Mutations in a nanobody designed against the KH domain of uS3

The target was the KH type-2 domain of small ribosomal subunit protein uS3 from Methanospirillum hungatei JF-1.

Target sequence: VERHLGHELKRAGYGGMDLIRTPLGTQVTIFAEKPGIVIGKGGKVVRTLTQDLATTYGVESPQIEVQQVD

Starting nanobody, numbered sequentially along the chain: QVQLVESGGGLVQPGGSLRLSCAASGFTFSKEWMYWVRQPPGKGLEWVSGILDDGDNTIYADSVEGRFTIIRDNDKKMVYLQMTSLKTEDTAVYYCAKGKFTFNPRALHYEGQGTQVTVSS

Structure prediction before any mutation:
């Protein structure tokens, strides 16, 4: 998962991810220099990433957060 | 200290329009991502819309896309929700929220009491 995200989010300045299991699912924090690129226009990129995490990578009930890093 | 004060709610008929306002203070408004979240009667919080700090990237829940528009005014430290084509299902208390990007309304920061929107014949 992380290697794929690094490739897909290179333009966003991908800085890693953190997964934490919670009672409501899986919190996925994506660190990026340019959070707007991770989110995409209208949230399209982040919604696609959420779907990919759930279906392609089997992450249970993923909830994406995006945090800016410098 | 952080303050978020919602206003502009009211009673409207289906198909009507309403504009909600959120006055913000106590933080660097221009660097915050802002959201509208609603709570229908007897239900949990529902994420409605978000707007990034530059004001150009707006995001909407599928149920409101095309009908609602989120707007921010960094000079006045205001967030607005322009609602049109209102449906009875839009009846809820609407809250203004802030925080890092998430679709999970329970992870956002709230300070206000909300503003009631009632859509009924």
């Amino acid at each position: 998962v992380e290697r794929h995200l690094g490739h897909e989010l290179k333009r966003a300045g991908y800085g890693g991810m953190d997964l934490i299991r919670t009672p409501l699912g899986t919190q996925v924090t994506i660190f990026a220099e340019k959070p707007g690129i991770v989110i995409g226009k209208g949230g399209k990129v982040v919604r696609t990433l959420t779907q990919d995490l759930a279906t392609t990578y089997g992450v249970e009930s993923p909830q994406i957060e995006v945090q800016q890093v410098d | 200290q952080v303050q978020l004060v919602e206003s502009g709610g009211g009673l409207v008929q289906p198909g009507g329009s309403l504009r909600l306002s959120c006055a913000a203070s106590g933080f660097t408004f221009s660097k915050e991502w802002m959201y509208w979240v609603r709570q229908p009667p007897g239900k949990g919080l529902e994420w409605v819309s978000g707007i990034l700090d530059d004001g150009d990237n707006t995001i909407y829940a599928d149920s409101v896309e095309g009908r609602f528009t989120i707007i921010r005014d960094n000079d006045k430290k205001m967030v607005y929700l322009q609602m049109t084509s209102l449906k009875t299902e839009d009846t809820a208390v609407y809250y203004c929220a802030k925080g890092k990007f998430t679709f999970n309304p329970r992870a956002l920061h709230y300070e206000g009491q909300g503003t009631q929107v009632t859509v009924s014949s």

All structures and binding outcomes described here were computed, not measured.

Trial 1. The mutation F101→M, in the binder's CDR3 loop, gave a far poorer predicted binder than the start. F101 had rested against target I39, V46 and V66 and formed a backbone-to-backbone hydrogen bond with V66. With methionine, no reliable binding pose emerged, suggesting that a flexible chain could not replace the ring on this hydrophobic patch. The start remained the working design.

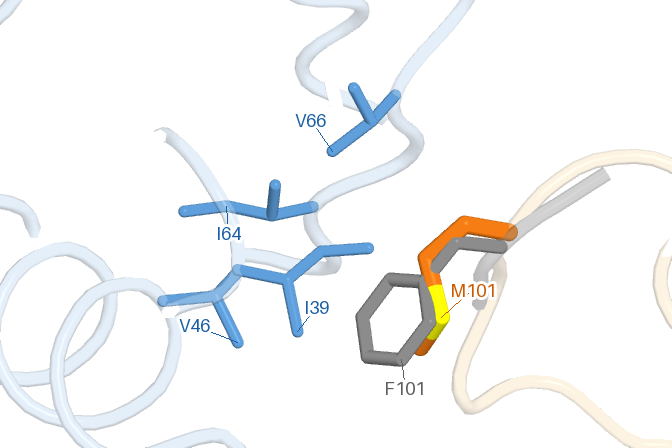
F101→M beside target I39, V46, I64 and V66, with the old side chain gray, the new one orange and target residues blue. The close-ups each come from a single predicted structure, whose polar contacts are dashed; the text follows the consensus of the predictions, so the two can differ.

Trial 2. With K100→I, also in CDR3, predicted affinity rose. The lysine had lain against target E65 and formed a salt bridge with it, whereas isoleucine kept the contact without the charge pairing. A salt bridge may not repay the cost of removing water from its charges, which could explain the gain. The mutation entered the working design.

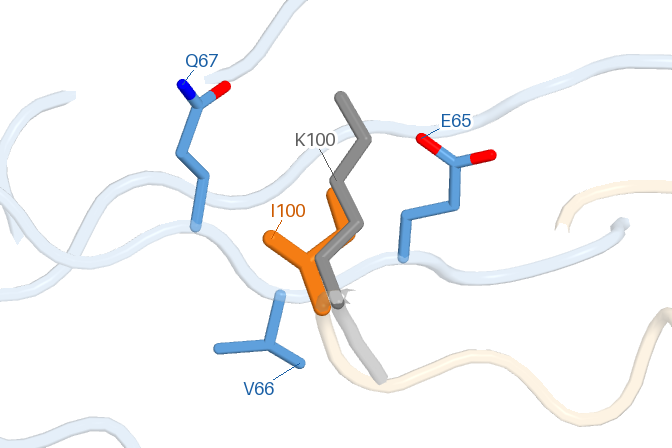
K100→I with target E65, V66 and Q67.

Trial 3. L52→V in CDR2 and I100→Y together ranked better, and both were carried forward. V52 gave up the leucine's contact with target I39, while Y100 reached target Q67 as well as E65. Elsewhere, binder N57 gained contact with target K41, and binder T102 met target E65 and hydrogen-bonded to the I64 backbone, although binder W33 lost target P35. The broader reach of tyrosine plausibly helped, but this trial did not separate the two mutations.

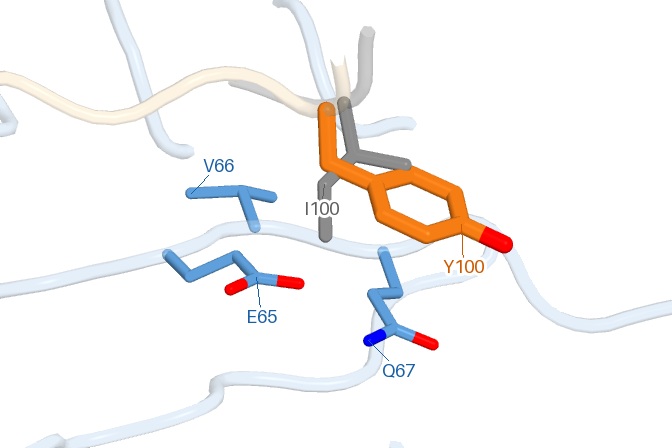
I100→Y with target E65, V66 and Q67.

Trial 4. Predicted affinity fell sharply with T102→L in CDR3, and the mutation was dropped. Threonine had touched target E65 and hydrogen-bonded to the backbone of target I64, but the leucine variant could not be placed with confidence. A larger, wholly nonpolar side chain may fit poorly so close to the target strand.

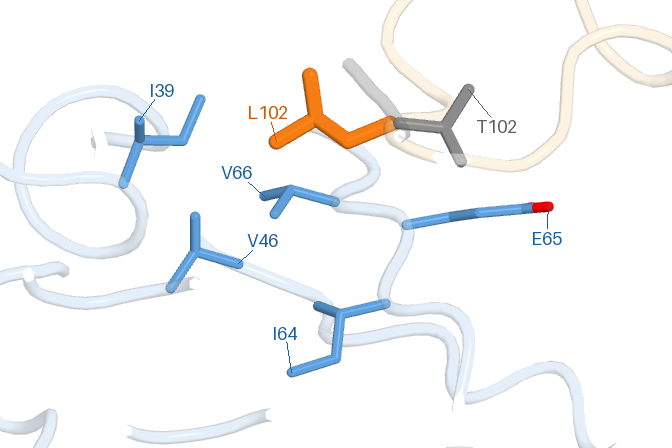
T102→L among target I39, V46, I64, E65 and V66.

Trial 5. F101→Y ranked far worse than the working design, so phenylalanine stayed. Its contacts with target I39, V46 and V66 gave way to an uncertain pose. Tyrosine adds only a hydroxyl, which would probably be costly to bury among these aliphatic residues. Together with trial 1, this suggested that the patch selected for both ring shape and nonpolar character.

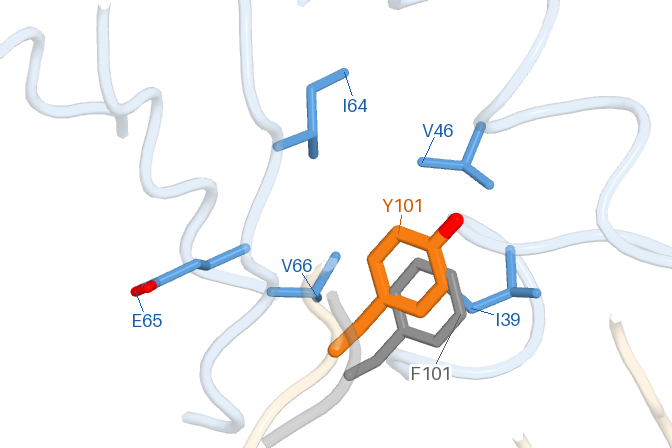
F101→Y among target I39, V46, I64, E65 and V66.

Trial 6. T102→P produced a much poorer predicted binder and was not kept. No dependable complex remained in which to look for the threonine's contacts with target I64 and E65. Proline restricts the backbone and lacks an amide hydrogen. Like leucine, it also lacks a hydroxyl, so both results were consistent with a need for a small polar residue here.

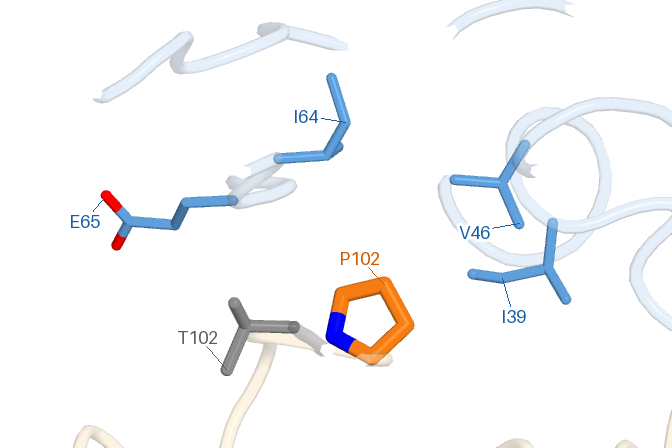
T102→P near target I39, V46, I64 and E65.

Trial 7. Predicted affinity decreased with N57→D in CDR2, and asparagine was retained. N57 had hydrogen-bonded to the backbone of target loop residues G40 and G42 while leaning on K41. Aspartate preserved the K41 contact and the G42 bond but lost the bond to G40. The likely reason was that an amide can donate a hydrogen bond, whereas a carboxylate can only accept.

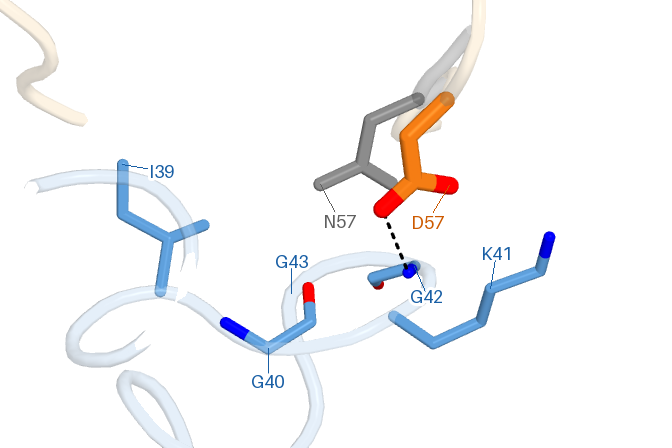
N57→D beside target I39, G40, K41, G42 and G43.

Trial 8. The pair I59→T, just beyond CDR2, and Y100→S ranked far worse and was discarded. I59 had covered target G42 and G43, and Y100 had lain across target E65 and Q67. The variant had no convincing pose. Both replacements were smaller and more polar, so lost packing surface was a reasonable explanation, although neither could be blamed individually.

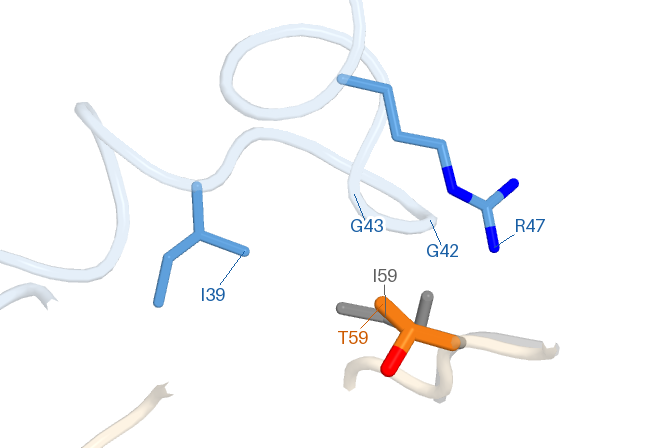
I59→T with target I39, G42, G43 and R47.

Trial 9. When Y100→K was combined with F103→L in CDR3, predicted affinity fell steeply, and neither mutation was kept. In the working design, F103 sat against V46 and R47 on a target helix, and Y100 against target E65 and Q67. The variant's placement was too uncertain to assign contacts. Two aromatic rings had gone at once, leaving their separate contributions unresolved.

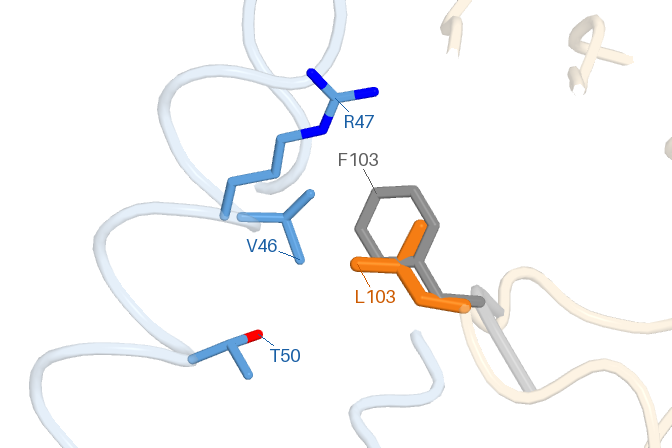
F103→L with target V46, R47 and T50.

Trial 10. W33→F in CDR1, together with F103→W, made a far poorer predicted binder, and the working design was unchanged. F33 kept the contact with target I39 and added P35, W103 still met target V46 and R47, and binder I59 gained target I39. However, binder Y100 lost target E65, and binder T102 lost its hydrogen bond to target I64. The bulkier ring at 103 may have displaced its CDR3 neighbors, but an effect of F33 could not be excluded.

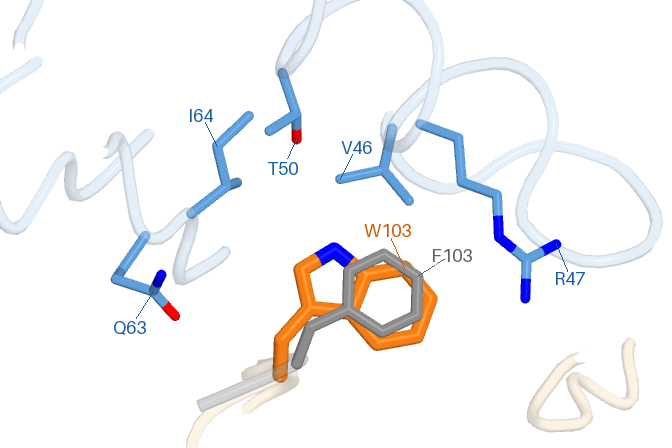
F103→W among target V46, R47, T50, Q63 and I64.

Trial 11. Predicted affinity increased with A107→R, further along CDR3. Alanine had made no persistent contact with the target. Arginine reached target Q27, lying against it and forming a hydrogen bond, and made a salt bridge with target E65. Its length and positive charge apparently let it engage polar strand residues beyond the reach of alanine. R107 joined the working design.

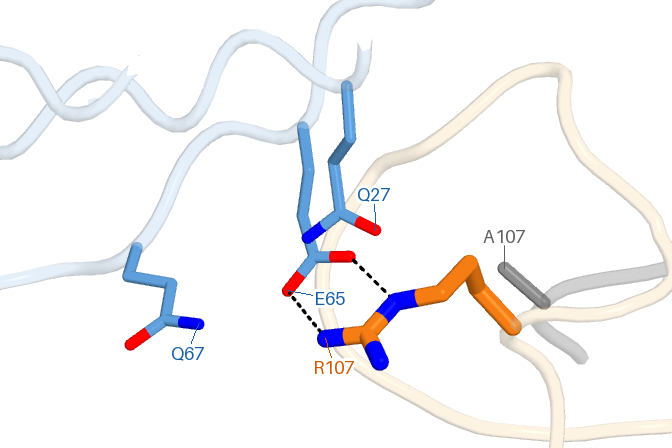
A107→R with target Q27, E65 and Q67.

Trial 12. Y100→A ranked worse and was set aside. Where tyrosine had covered target E65 and Q67, alanine only grazed E65, V66 and Q67. The hydrogen bond from binder T102 to target I64 also disappeared, as did a contact between binder R106 and target L24. The ring therefore seemed to help position the surrounding loop as well as supplying its own contact surface.

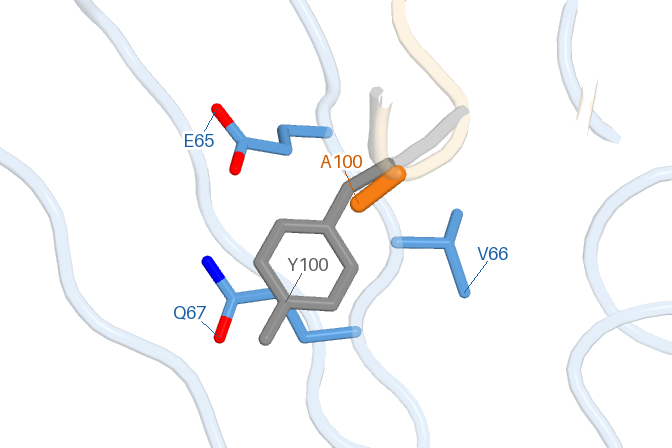
Y100→A with target E65, V66 and Q67.

Trial 13. With N104→G in CDR3, predicted affinity decreased greatly, so asparagine stayed. N104 had nestled against target Q63 and hydrogen-bonded to it, whereas the glycine variant yielded no trustworthy pose. Removing the side chain would eliminate that polar pairing and might also make the loop too flexible to hold its binding shape.

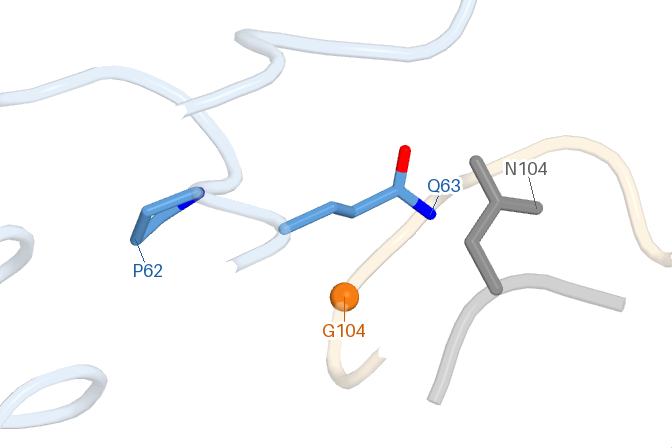
N104→G near target P62 and Q63, with the variant superimposed on the earlier design's pose.

Trial 14. Y100→K, this time alone, ranked far worse and was rejected. Lysine made only glancing contact with target V66 and Q67, in place of the tyrosine's packing against E65 and Q67, and binder T102 lost its bond to target I64. The salt bridge that K100 had made in the start did not return, possibly because binder R107 now competed for target E65. This mutation might also have accounted for much of the loss in trial 9, although that variant lacked R107.

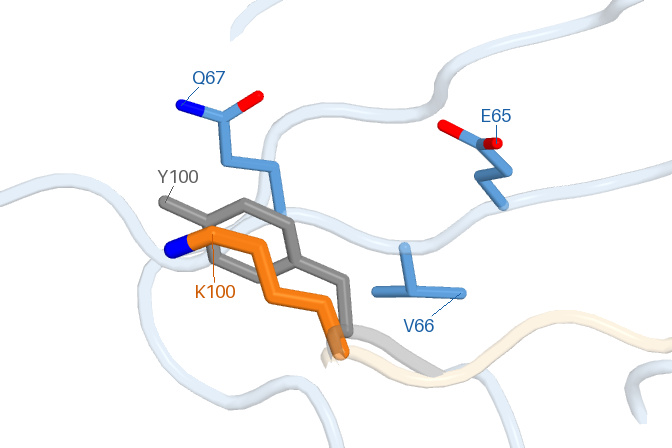
Y100→K with target E65, V66 and Q67.

Trial 15. W33→Y gave a better predicted binder and was taken into the working design. Tyrosine rested against I39 in a target helix, just as tryptophan had. A smaller aromatic ring was evidently enough to maintain that interaction, but the contacts did not explain the improvement.

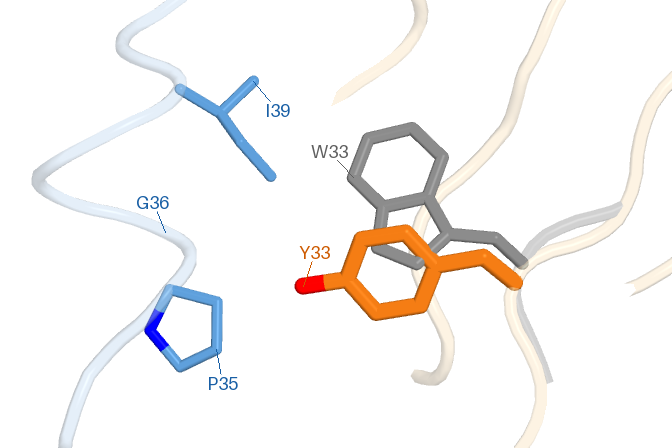
W33→Y beside target P35, G36 and I39.

Trial 16. Predicted affinity was essentially unchanged by F103→Y, and the working design kept phenylalanine. F103 had packed against target V46 and R47, while tyrosine merely brushed G43, V46, R47 and I64. The hydrogen bond between the backbone of binder Y60 and target R47 was also lost. These weaker contacts did not account for the even result, but position 103 tolerated a hydroxyl that position 101 had not.

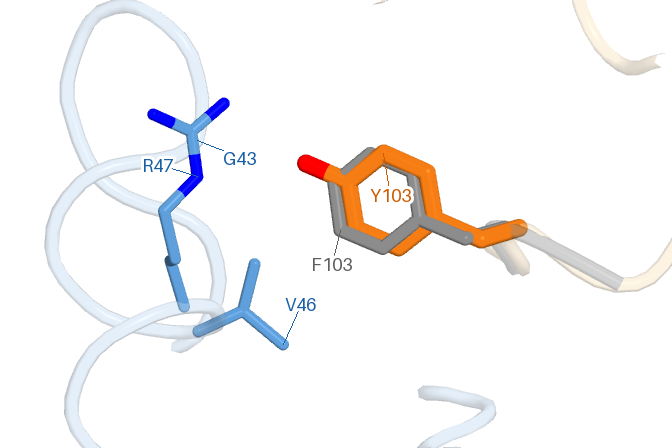
F103→Y with target G43, V46 and R47.

Trial 17. With Y100→L, predicted affinity fell, and tyrosine was retained. Leucine touched the same target residues, E65 and Q67, so the difference did not lie in the choice of partners. A flat ring with a polar tip may cover these long polar side chains better than a branched aliphatic group, an interpretation that also fitted the move from isoleucine in trial 3.

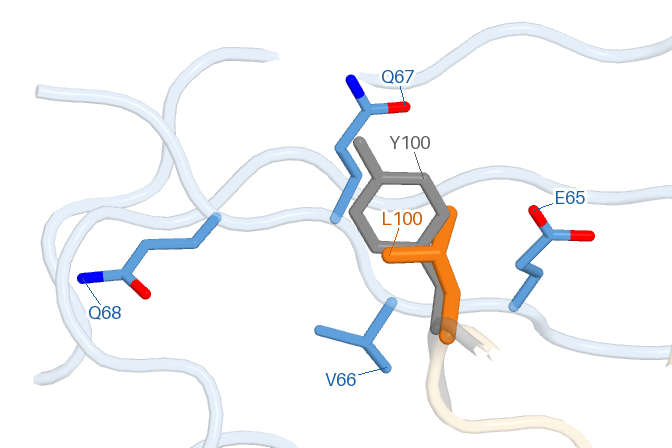
Y100→L with target E65, V66, Q67 and Q68.

Trial 18. N57→D combined with F103→L ranked worse, and neither was adopted. D57 again kept its interactions with target K41 and G42 but lost the hydrogen bond to G40. L103 no longer lay against target V46 and only skimmed R47 and I64. Because N57→D alone had caused a broadly similar decline in trial 7, any separate cost of the leucine remained uncertain.

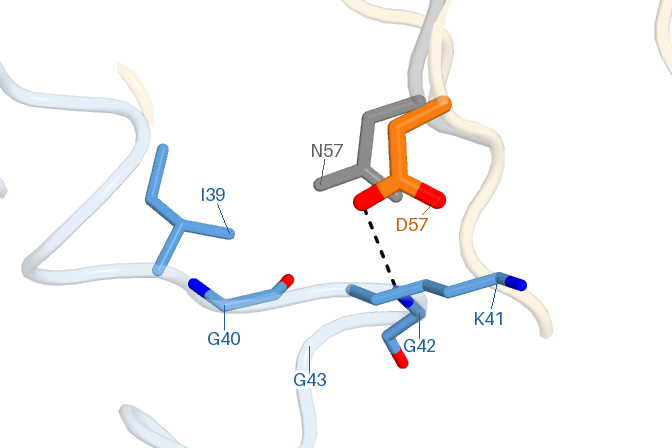
N57→D beside target I39, G40, K41, G42 and G43.

The best design of the series was the working design from trial 15, which differed from the start by W33→Y, L52→V, K100→Y and A107→R. It ranked far better than the start, and its interface was predicted with confidence.

Final sequence: QVQLVESGGGLVQPGGSLRLSCAASGFTFSKEYMYWVRQPPGKGLEWVSGIVDDGDNTIYADSVEGRFTIIRDNDKKMVYLQMTSLKTEDTAVYYCAKGYFTFNPRRLHYEGQGTQVTVSS

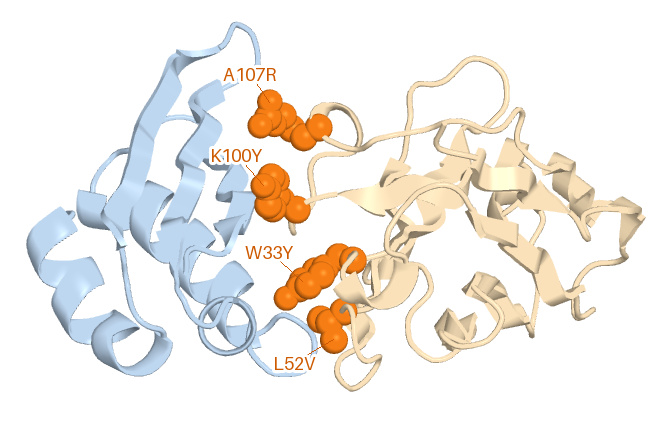
The whole final complex, with the target pale blue, the binder pale orange and the side chains that differ from the start as orange spheres.

Overall, the predictions favored a binder whose CDR3 lay along the target strand from Q63 to Q67. At its center, binder F101 paired with the backbone of target V66 and set a nonpolar ring against I39, V46 and V66, where both methionine and tyrosine were strongly disfavored. Binder position 100 did best with tyrosine across target E65 and Q67, less well with leucine or alanine, and much worse with lysine. Positive charge was better placed at binder position 107, from which arginine reached target E65 and Q27. The loop also favored small polar residues at 102 and 104, with threonine beside target E65 and asparagine hydrogen-bonded to target Q63. Leucine or proline at 102 and glycine at 104 carried large predicted penalties.

Around this core, the predictions preferred tyrosine to tryptophan at binder position 33, against target I39, and asparagine to aspartate at 57, against the backbone of target G40 and G42. Binder I59 over target G42 and G43, the binder Y60 backbone at target R47, and binder R106 at target L24 added further contacts, although none was tested alone. At binder position 103, near target V46 and R47, phenylalanine and tyrosine served about equally. Leucine and tryptophan there appeared only in poorer-ranking double mutants, which made the case for avoiding them less certain.